# Substitutions in a nanobody against an HTH hxlR-type domain-containing protein

The target is an HTH hxlR-type domain-containing protein from Bacillota.

Target sequence: MNKSLICPRFEKAINIMSQRWTGLIIYQLLSGPQRFCSIETSIGISGRLLSERLKSLENEGIVKREVFSETPVRIEYSLTEKGRSLEPFMKALEKWSQAWLEPESLPEK

Starting nanobody, numbered sequentially along the chain: QVQLVESGGGLVQPGGSLRLSCVASGFTFSDFGVSYAGWFRQAPGKEREGLSLIDPNRGDVTSYSDSVKGRFTISRDNAKNTVYLQMNSLKPEDTAVYYCVAVFLGGGEDTNYWGQGTQVTVSS

Predicted structure:
Amino acid sequence: MNKSLICPRFEKAINIMSQRWTGLIIYQLLSGPQRFCSIETSIGISGRLLSERLKSLENEGIVKREVFSETPVRIEYSLTEKGRSLEPFMKALEKWSQAWLEPESLPEK
Amino acid sequence: QVQLVESGGGLVQPGGSLRLSCVASGFTFSDFGVSYAGWFRQAPGKEREGLSLIDPNRGDVTSYSDSVKGRFTISRDNAKNTVYLQMNSLKPEDTAVYYCVAVFLGGGEDTNYWGQGTQVTVSS
């Protein structure tokens, strides 16, 4: 079986980050814990897709789900320590985009 | 329609045991959008108390309320579309209406669905 010359751990990280919406979800959660509907509304992702992405990020140990046994029951999503450790990467990507990419210069929205 | 029906309540002496069941209809607990299911109770004159929740797909169980920890156990059987509460070493202070809840993803109050409740009475 042919093996890539790229480090397997780095390849896995790229695969995680290349999933559609994953970067935006992590970026949104840098602001702190949020409810599902807050994330959904803020980034414009469908509820079903957001649910799938959040479950994937939980399985990777990047996002955690906290339940508060109030009436009604409340659920919040936040970054784990592992997920929060991506903040320097996300900020560097943000800075890079501001320096090198133009806003959509065509009619938008 | 989403519906939850509790059963297994009744009158029991102190030290006894009961097993509550919550059967879902209109959805399955293992459905993609169900985050948690579980049990609350409300004693006369008191606020509704969360006992424990279980993620039906992963089997993760939240911490139990201190008042029931070690005596009550939550479980699920997805094949029967049922969530259970095993209650052992029952005390008079466990007397309450016990409610099943299902918590869906989405947001707002319409993500919580509650059963009608089942009465548990612990007395000599």
């Amino acid at each position: 079986m042919n093996k890539s010359l790229i480090c397997p751990r780095f390849e896995k990280a790229i695969n995680i980050m290349s999933q559609r919406w994953t970067g935006l979800i992590i970026y949104q959660l840098l602001s702190g814990p949020q409810r599902f509907c807050s994330i959904e509304t803020s980034i414009g992702i469908s509820g079903r897709l957001l649910s799938e992405r959040l479950k994937s990020l939980e399985n990777e140990g990047i996002v955690k789900r906290e339940v508060f046994s109030e009436t009604p029951v409340r659920i919040e999503y936040s970054l784990t320590e592992k997920g929060r450790s991506l903040e320097p990467f996300m900020k560097a990507l943000e800075k890079w985009s501001q320096a090198w990419l133009e806003p959509e210069s065509l009619p938008e929205k | 329609q989403v519906q939850l029906v509790e059963s297994g309540g009744g009158l029991v002496q102190p030290g006894g045991s009961l097993r509550l069941s919550c059967v879902a209809s209109g959805f399955t607990f293992s459905d993609f959008g169900v985050s948690y299911a579980g049990w609350f109770r409300q004693a006369p004159g008191k606020e509704r108390e969360g006992l424990s929740l279980i993620d039906p797909n992963r089997g993760d169980v939240t911490s139990y309320s201190d008042s029931v920890k070690g005596r009550f156990t939550i479980s699920r059987d997805n094949a029967k579309n049922t969530v259970y509460l095993q209650m052992n070493s029952l005390k008079p202070e466990d007397t309450a209406v016990y409610y099943c809840v299902a918590v869906f993803l989405g947001g707002g109050e319409d993500t919580n669905y509650w059963g009608q409740g089942t009465q548990v009475t612990v007395s000599s």

All structures and binding effects described here are computed predictions, not laboratory measurements.

## Trial 1: D55→R

What happens when the binder's D55, in CDR2, becomes arginine?

Predicted affinity decreases sharply relative to the starting design, which remains the parent, the best design so far. D55 forms a salt bridge with target R65, whereas the variant cannot be placed reliably on the target. Reversing the charge probably turns an attraction into a repulsion between arginines.

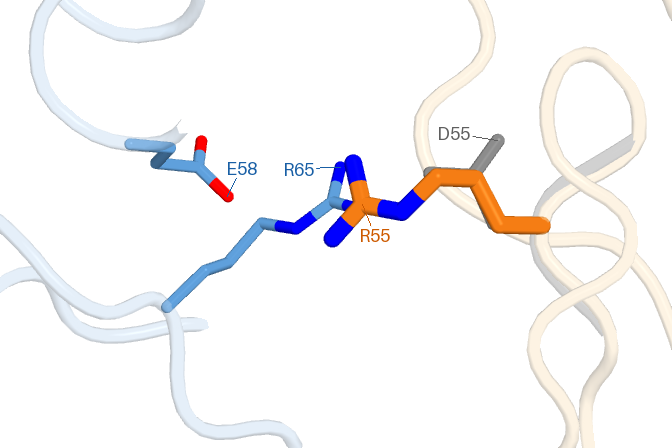
D55→R laid onto the parent's pose, with the old side chain in gray, the new one in orange and target E58 and R65 in blue. Dashes in these pictures mark polar contacts in a single prediction; the text counts only contacts that most of the models share.

## Trial 2: R58→G/E109→L

How does the binder fare with glycine at 58 in CDR2 and leucine at 109 in CDR3?

It ranks far worse than the parent. Binder R58 makes a salt bridge with target E58 and hydrogen bonds to target N59 and the K55 backbone, while binder E109 rests against target P72. The variant has no dependable binding mode. Glycine cannot replace arginine's polar contacts, which is a plausible cause, but this trial does not separate the two substitutions.

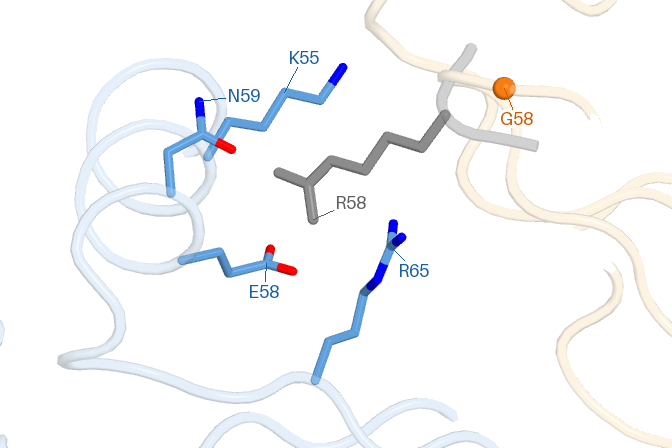
R58→G laid onto the parent's pose, with target K55, E58, N59 and R65.

## Trial 3: N112→I

What does isoleucine do in place of the binder's N112 in CDR3?

The calculation strongly disfavors it. N112 lies against P72 and V73 in a target loop and hydrogen bonds to the V73 backbone. Isoleucine is similar in size, but its side chain cannot form that bond, which may be why no trustworthy complex emerges.

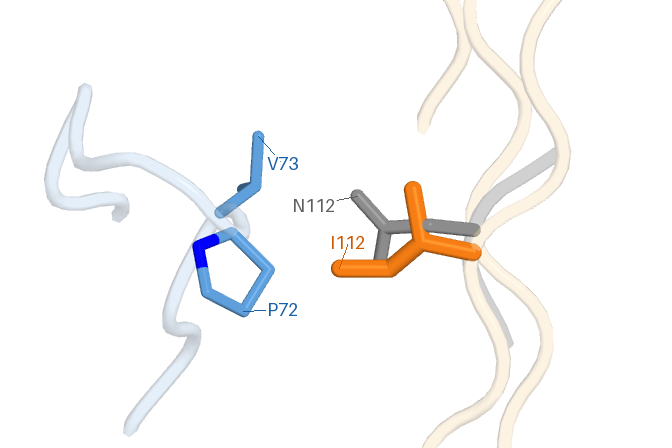
N112→I beside target P72 and V73.

## Trial 4: R58→W

What if the binder's R58 changes on its own, to tryptophan?

The modelled interaction gets weaker, and the binder's placement becomes uncertain. Tryptophan removes a positive charge that sits close to target R65, but it also gives up the salt bridge with target E58. Arginine's polar contacts seem to be worth more than any relief from that repulsion.

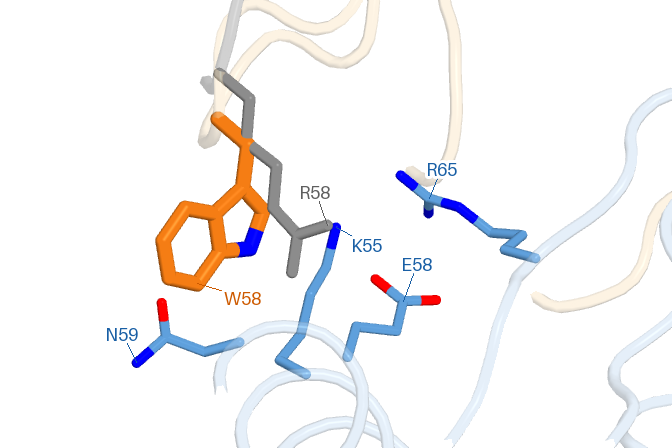
R58→W with target K55, E58, N59 and R65.

## Trial 5: S35→E

What comes of replacing the binder's S35, in CDR1, with glutamate?

Predicted affinity increases, and this variant becomes the parent. Serine only grazes target R65, I75 and Y77. The longer glutamate forms a salt bridge with R65, lies against I75 and hydrogen bonds to Y77, so both its reach and its charge appear to suit these strands. Elsewhere, binder F32 gains contact with target G47, while binder L53 loses contact with target V67.

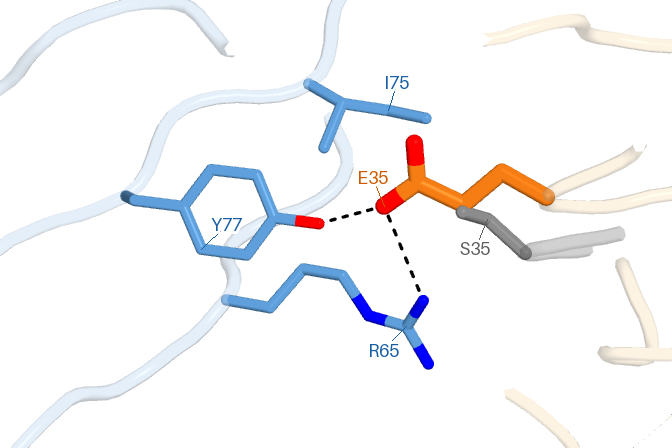
S35→E with target R65, I75 and Y77.

## Trial 6: Y36→A

How does the new parent respond when the neighboring Y36 is trimmed to alanine?

The substitution is predicted to be deleterious. Tyrosine covers target R65, V67 and I75 and hydrogen bonds to R65, whereas alanine hardly reaches R65 and I75. The surroundings adjust: binder E35 gains a backbone hydrogen bond to R65, binder L53 regains V67, and binder R58 is no longer close to R65, while binder F32 loses target G47. These shifts apparently cannot make up for the missing ring and hydroxyl.

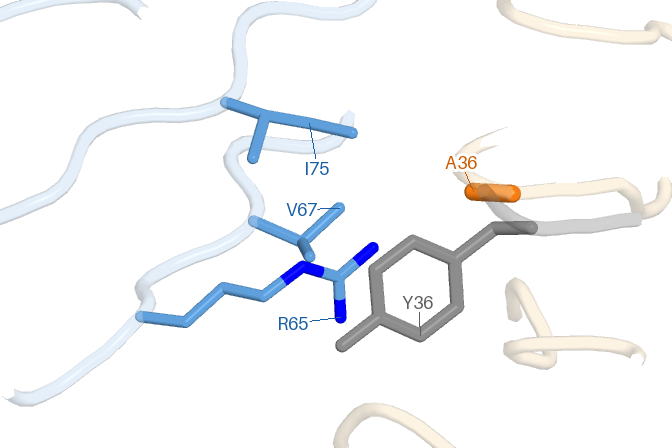
Y36→A with target R65, V67 and I75.

## Trial 7: F32→I

What is the effect of exchanging the binder's F32, in CDR1, for isoleucine?

The modelled interaction gets much weaker. In this parent, F32 sits against G47 and R48 on a target helix, and with isoleucine no reliable arrangement is found. A shorter, branched side chain may cover that surface less well, although the contacts alone do not explain so large a drop.

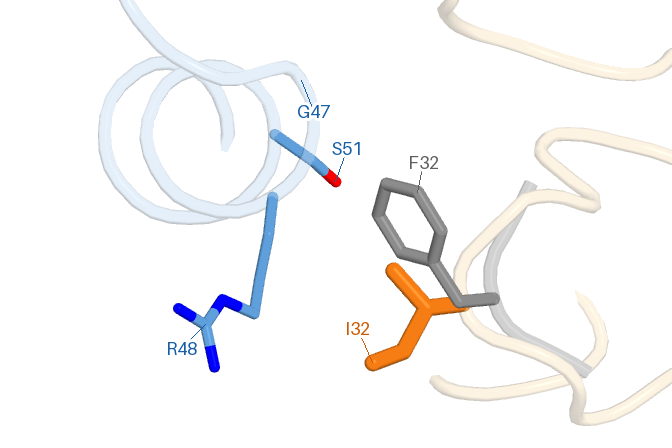
F32→I with target G47, R48 and S51.

## Trial 8: N112→G

Where does the binder rank with glycine at position 112?

It ranks far worse than the parent, with no convincing bound structure. Glycine lacks the side chain that fits against target P72 and V73 and bonds to the V73 backbone, and it may also loosen CDR3. Together with the isoleucine result, this suggests that asparagine's particular combination of shape and polarity matters here.

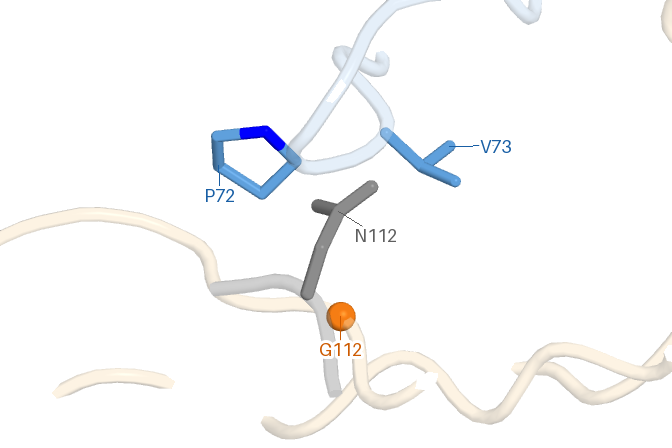
N112→G beside target P72 and V73.

## Trial 9: G107→V

What follows when the binder's G107, in CDR3, becomes valine?

Predicted affinity decreases. Glycine has no persistent contact with the target in this parent, while valine settles against target C37, so the contacts do not account for the loss. One possibility is that the loop needs a backbone shape that glycine adopts more easily.

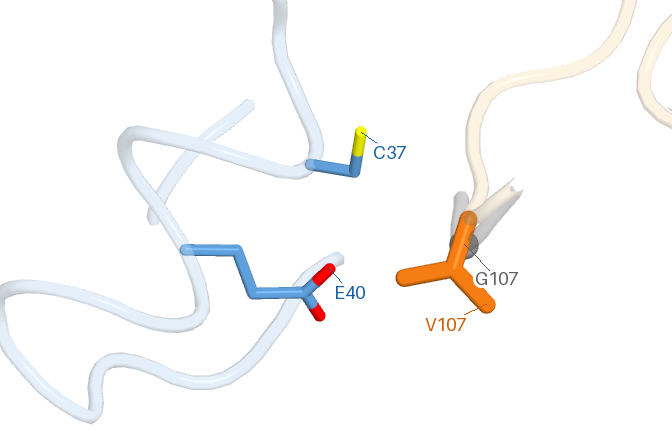
G107→V with target C37 and E40.

## Trial 10: L105→V/E109→R

How do valine at 105 and arginine at 109 act together in the binder's CDR3?

The modelled interaction gets much stronger, and both substitutions join S35→E in the new parent. Their direct contacts change little. V105 meets target F36 as leucine does, and R109 only brushes target C37 and E40, where E109 has no lasting contact in the previous parent.

The larger change is in their neighbors. The backbones of binder G107 and G108 now hydrogen bond to target E40, and binder D110 bonds to the backbone of target C37. A smaller residue at 105 may let the loop settle closer, or a positive charge at 109 may ease its approach to E40, but neither substitution can be credited alone.

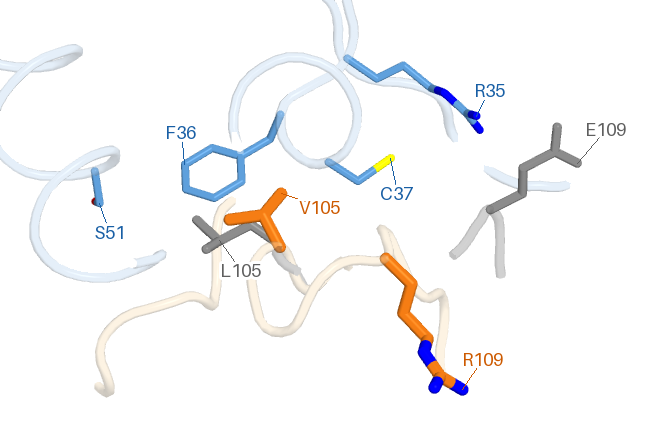
L105→V/E109→R with target R35, F36, C37 and S51.

## Trial 11: V103→I/G108→A

What does adding a carbon at each of the binder's CDR3 positions 103 and 108 do?

The pair is strongly disfavored by the calculation. I103 keeps valine's contacts with target V73 and I75. A108, however, loses glycine's backbone hydrogen bond to target E40, and the bond from binder D110 to target C37 disappears too. This pattern suggests that alanine disturbs the loop, though extra bulk at 103 could also contribute.

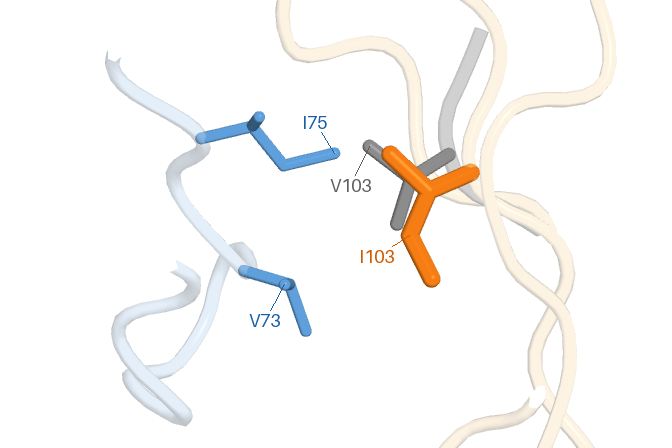
V103→I with target V73 and I75.

## Trial 12: D110→W

How does tryptophan compare with the binder's D110 in CDR3?

It is predicted to be highly deleterious. Aspartate nestles against target C37 and hydrogen bonds to its backbone, while the variant yields no reliable complex. Tryptophan probably forfeits that bond and may be too large for the space.

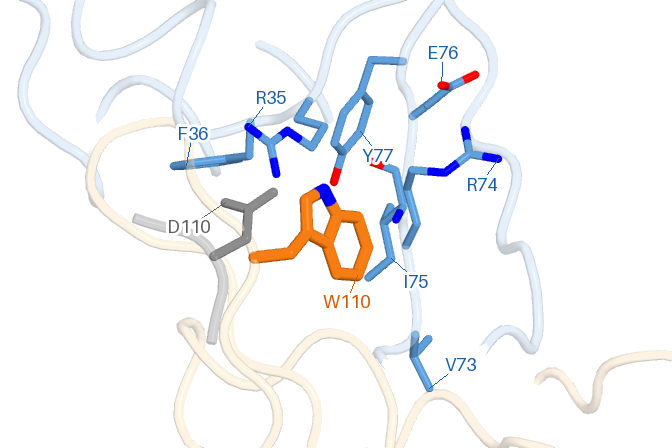
D110→W laid onto the parent's pose, with target R35, F36 and V73 through Y77.

## Trial 13: R109→N/D110→F

What about asparagine at binder position 109 combined with phenylalanine at 110?

Predicted affinity decreases steeply, and the variant's position on the target is unresolved. R109 has only glancing contact with target C37 and E40, whereas D110 bonds to the C37 backbone. Given the tryptophan result, losing aspartate is the likelier cause, but a role for arginine's charge cannot be excluded.

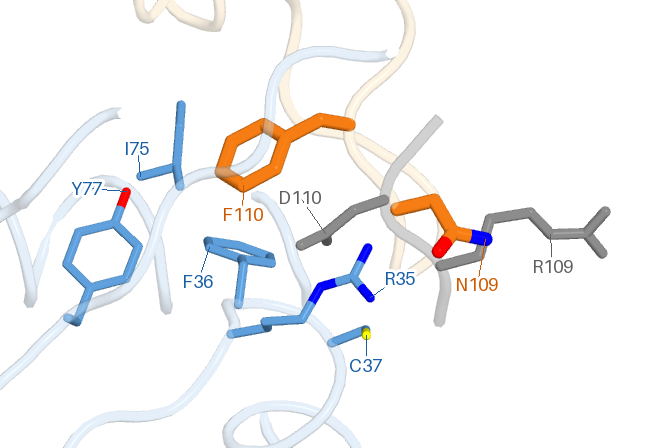
R109→N/D110→F with target R35, F36, C37, I75 and Y77.

## Trial 14: F32→I

What does F32→I do in a parent that now carries L105→V/E109→R?

It is predicted to be roughly neutral, and the parent is kept. Phenylalanine spans target G47, R48 and S51, while isoleucine retains only R48. The same substitution is very costly in trial 7, so the ring is not always essential. Perhaps the added CDR3 hydrogen bonds hold the binder in place despite the smaller contact.

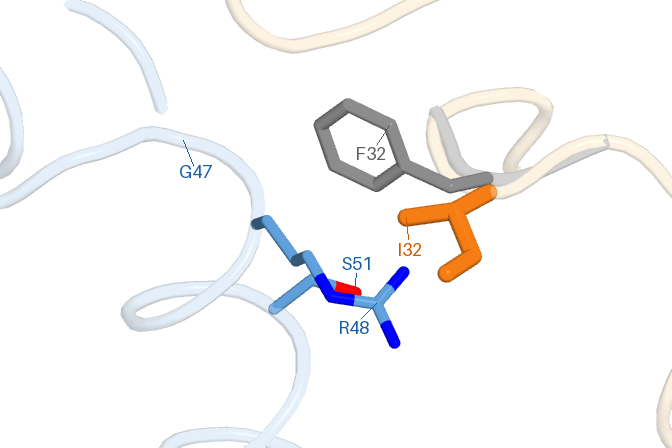
F32→I beside target G47, R48 and S51.

## Trial 15: F32→W

And if the binder's F32 becomes tryptophan?

The substitution is predicted to be beneficial and is carried into the new parent. Tryptophan lies against target G47, R48 and S51, just as phenylalanine does, so no new partner explains the gain. Its broader ring may cover the same stretch of helix more fully.

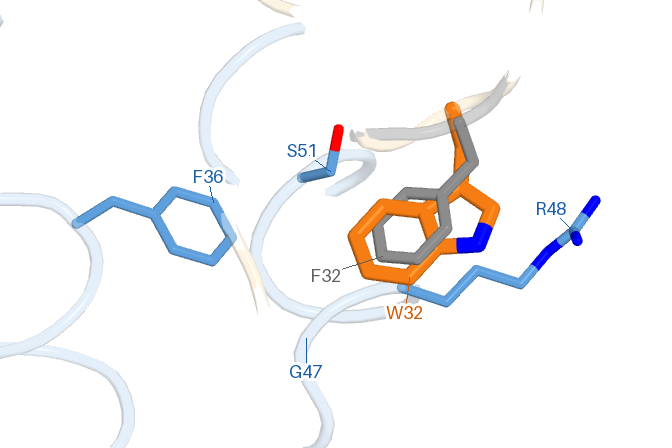
F32→W with target F36, G47, R48 and S51.

## Trial 16: T62→S

What changes when the binder's T62, in CDR2, becomes serine?

The variant ranks about the same, so the parent stays. Threonine rests on target V67, which serine, lacking the methyl group, scarcely reaches. That contact appears to contribute little.

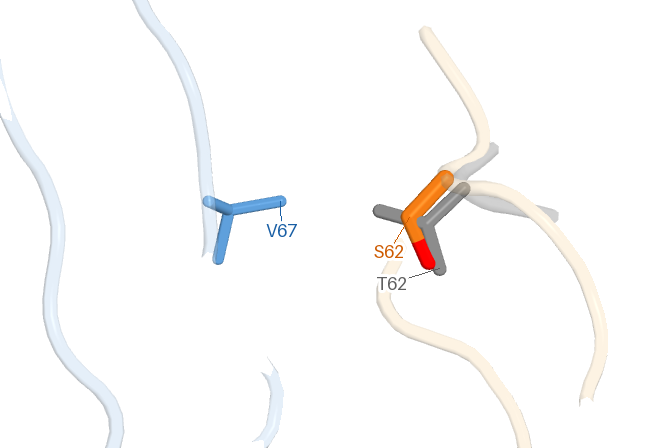
T62→S beside target V67.

## The final design: F32→W/S35→E/L105→V/E109→R

The best design overall comes from trial 15. It ranks far better than the starting nanobody, and its interface is predicted with confidence.

Final sequence: QVQLVESGGGLVQPGGSLRLSCVASGFTFSDWGVEYAGWFRQAPGKEREGLSLIDPNRGDVTSYSDSVKGRFTISRDNAKNTVYLQMNSLKPEDTAVYYCVAVFVGGGRDTNYWGQGTQVTVSS

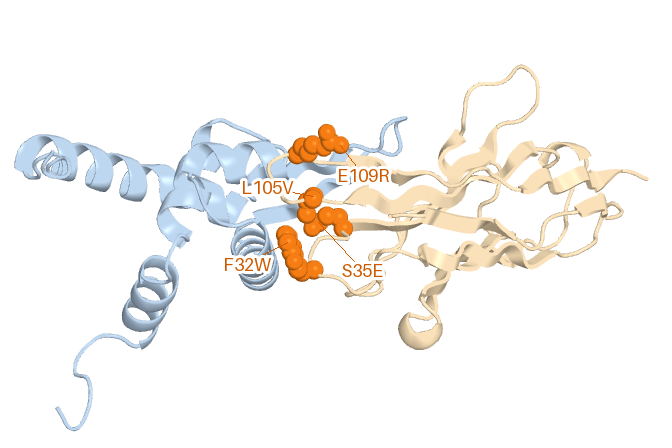
The whole final complex, with the target in pale blue, the binder in pale orange and the side chains that differ from the start as orange spheres.

## What does this target want from a binder?

Along the target's strands, the predictions favor acidic side chains around R65, supplied by binder E35 and D55, with binder Y36 covering target R65, V67 and I75. Nearby, they favor binder R58 opposite target E58. Against the target helix bearing G47, R48 and S51, tryptophan is the best residue tried at binder position 32, while the cost of isoleucine depends on the rest of the design.

In CDR3, the predictions favor V105 and R109 as a pair, with G107 and G108 offering their backbones to target E40. The short polar side chains of binder D110 and N112 bond to the target backbone at C37 and V73, respectively. Binder V103 and framework F40 also lie against target V73, though neither is tested alone, and binder position 62 accepts threonine or serine.

The predictions argue against a positive charge at binder position 55, alanine at 36, loss of arginine at 58, aromatic rings at 110, and isoleucine or glycine at 112. They also disfavor enlarging the glycine at 107, even when that adds a contact, and probably the one at 108.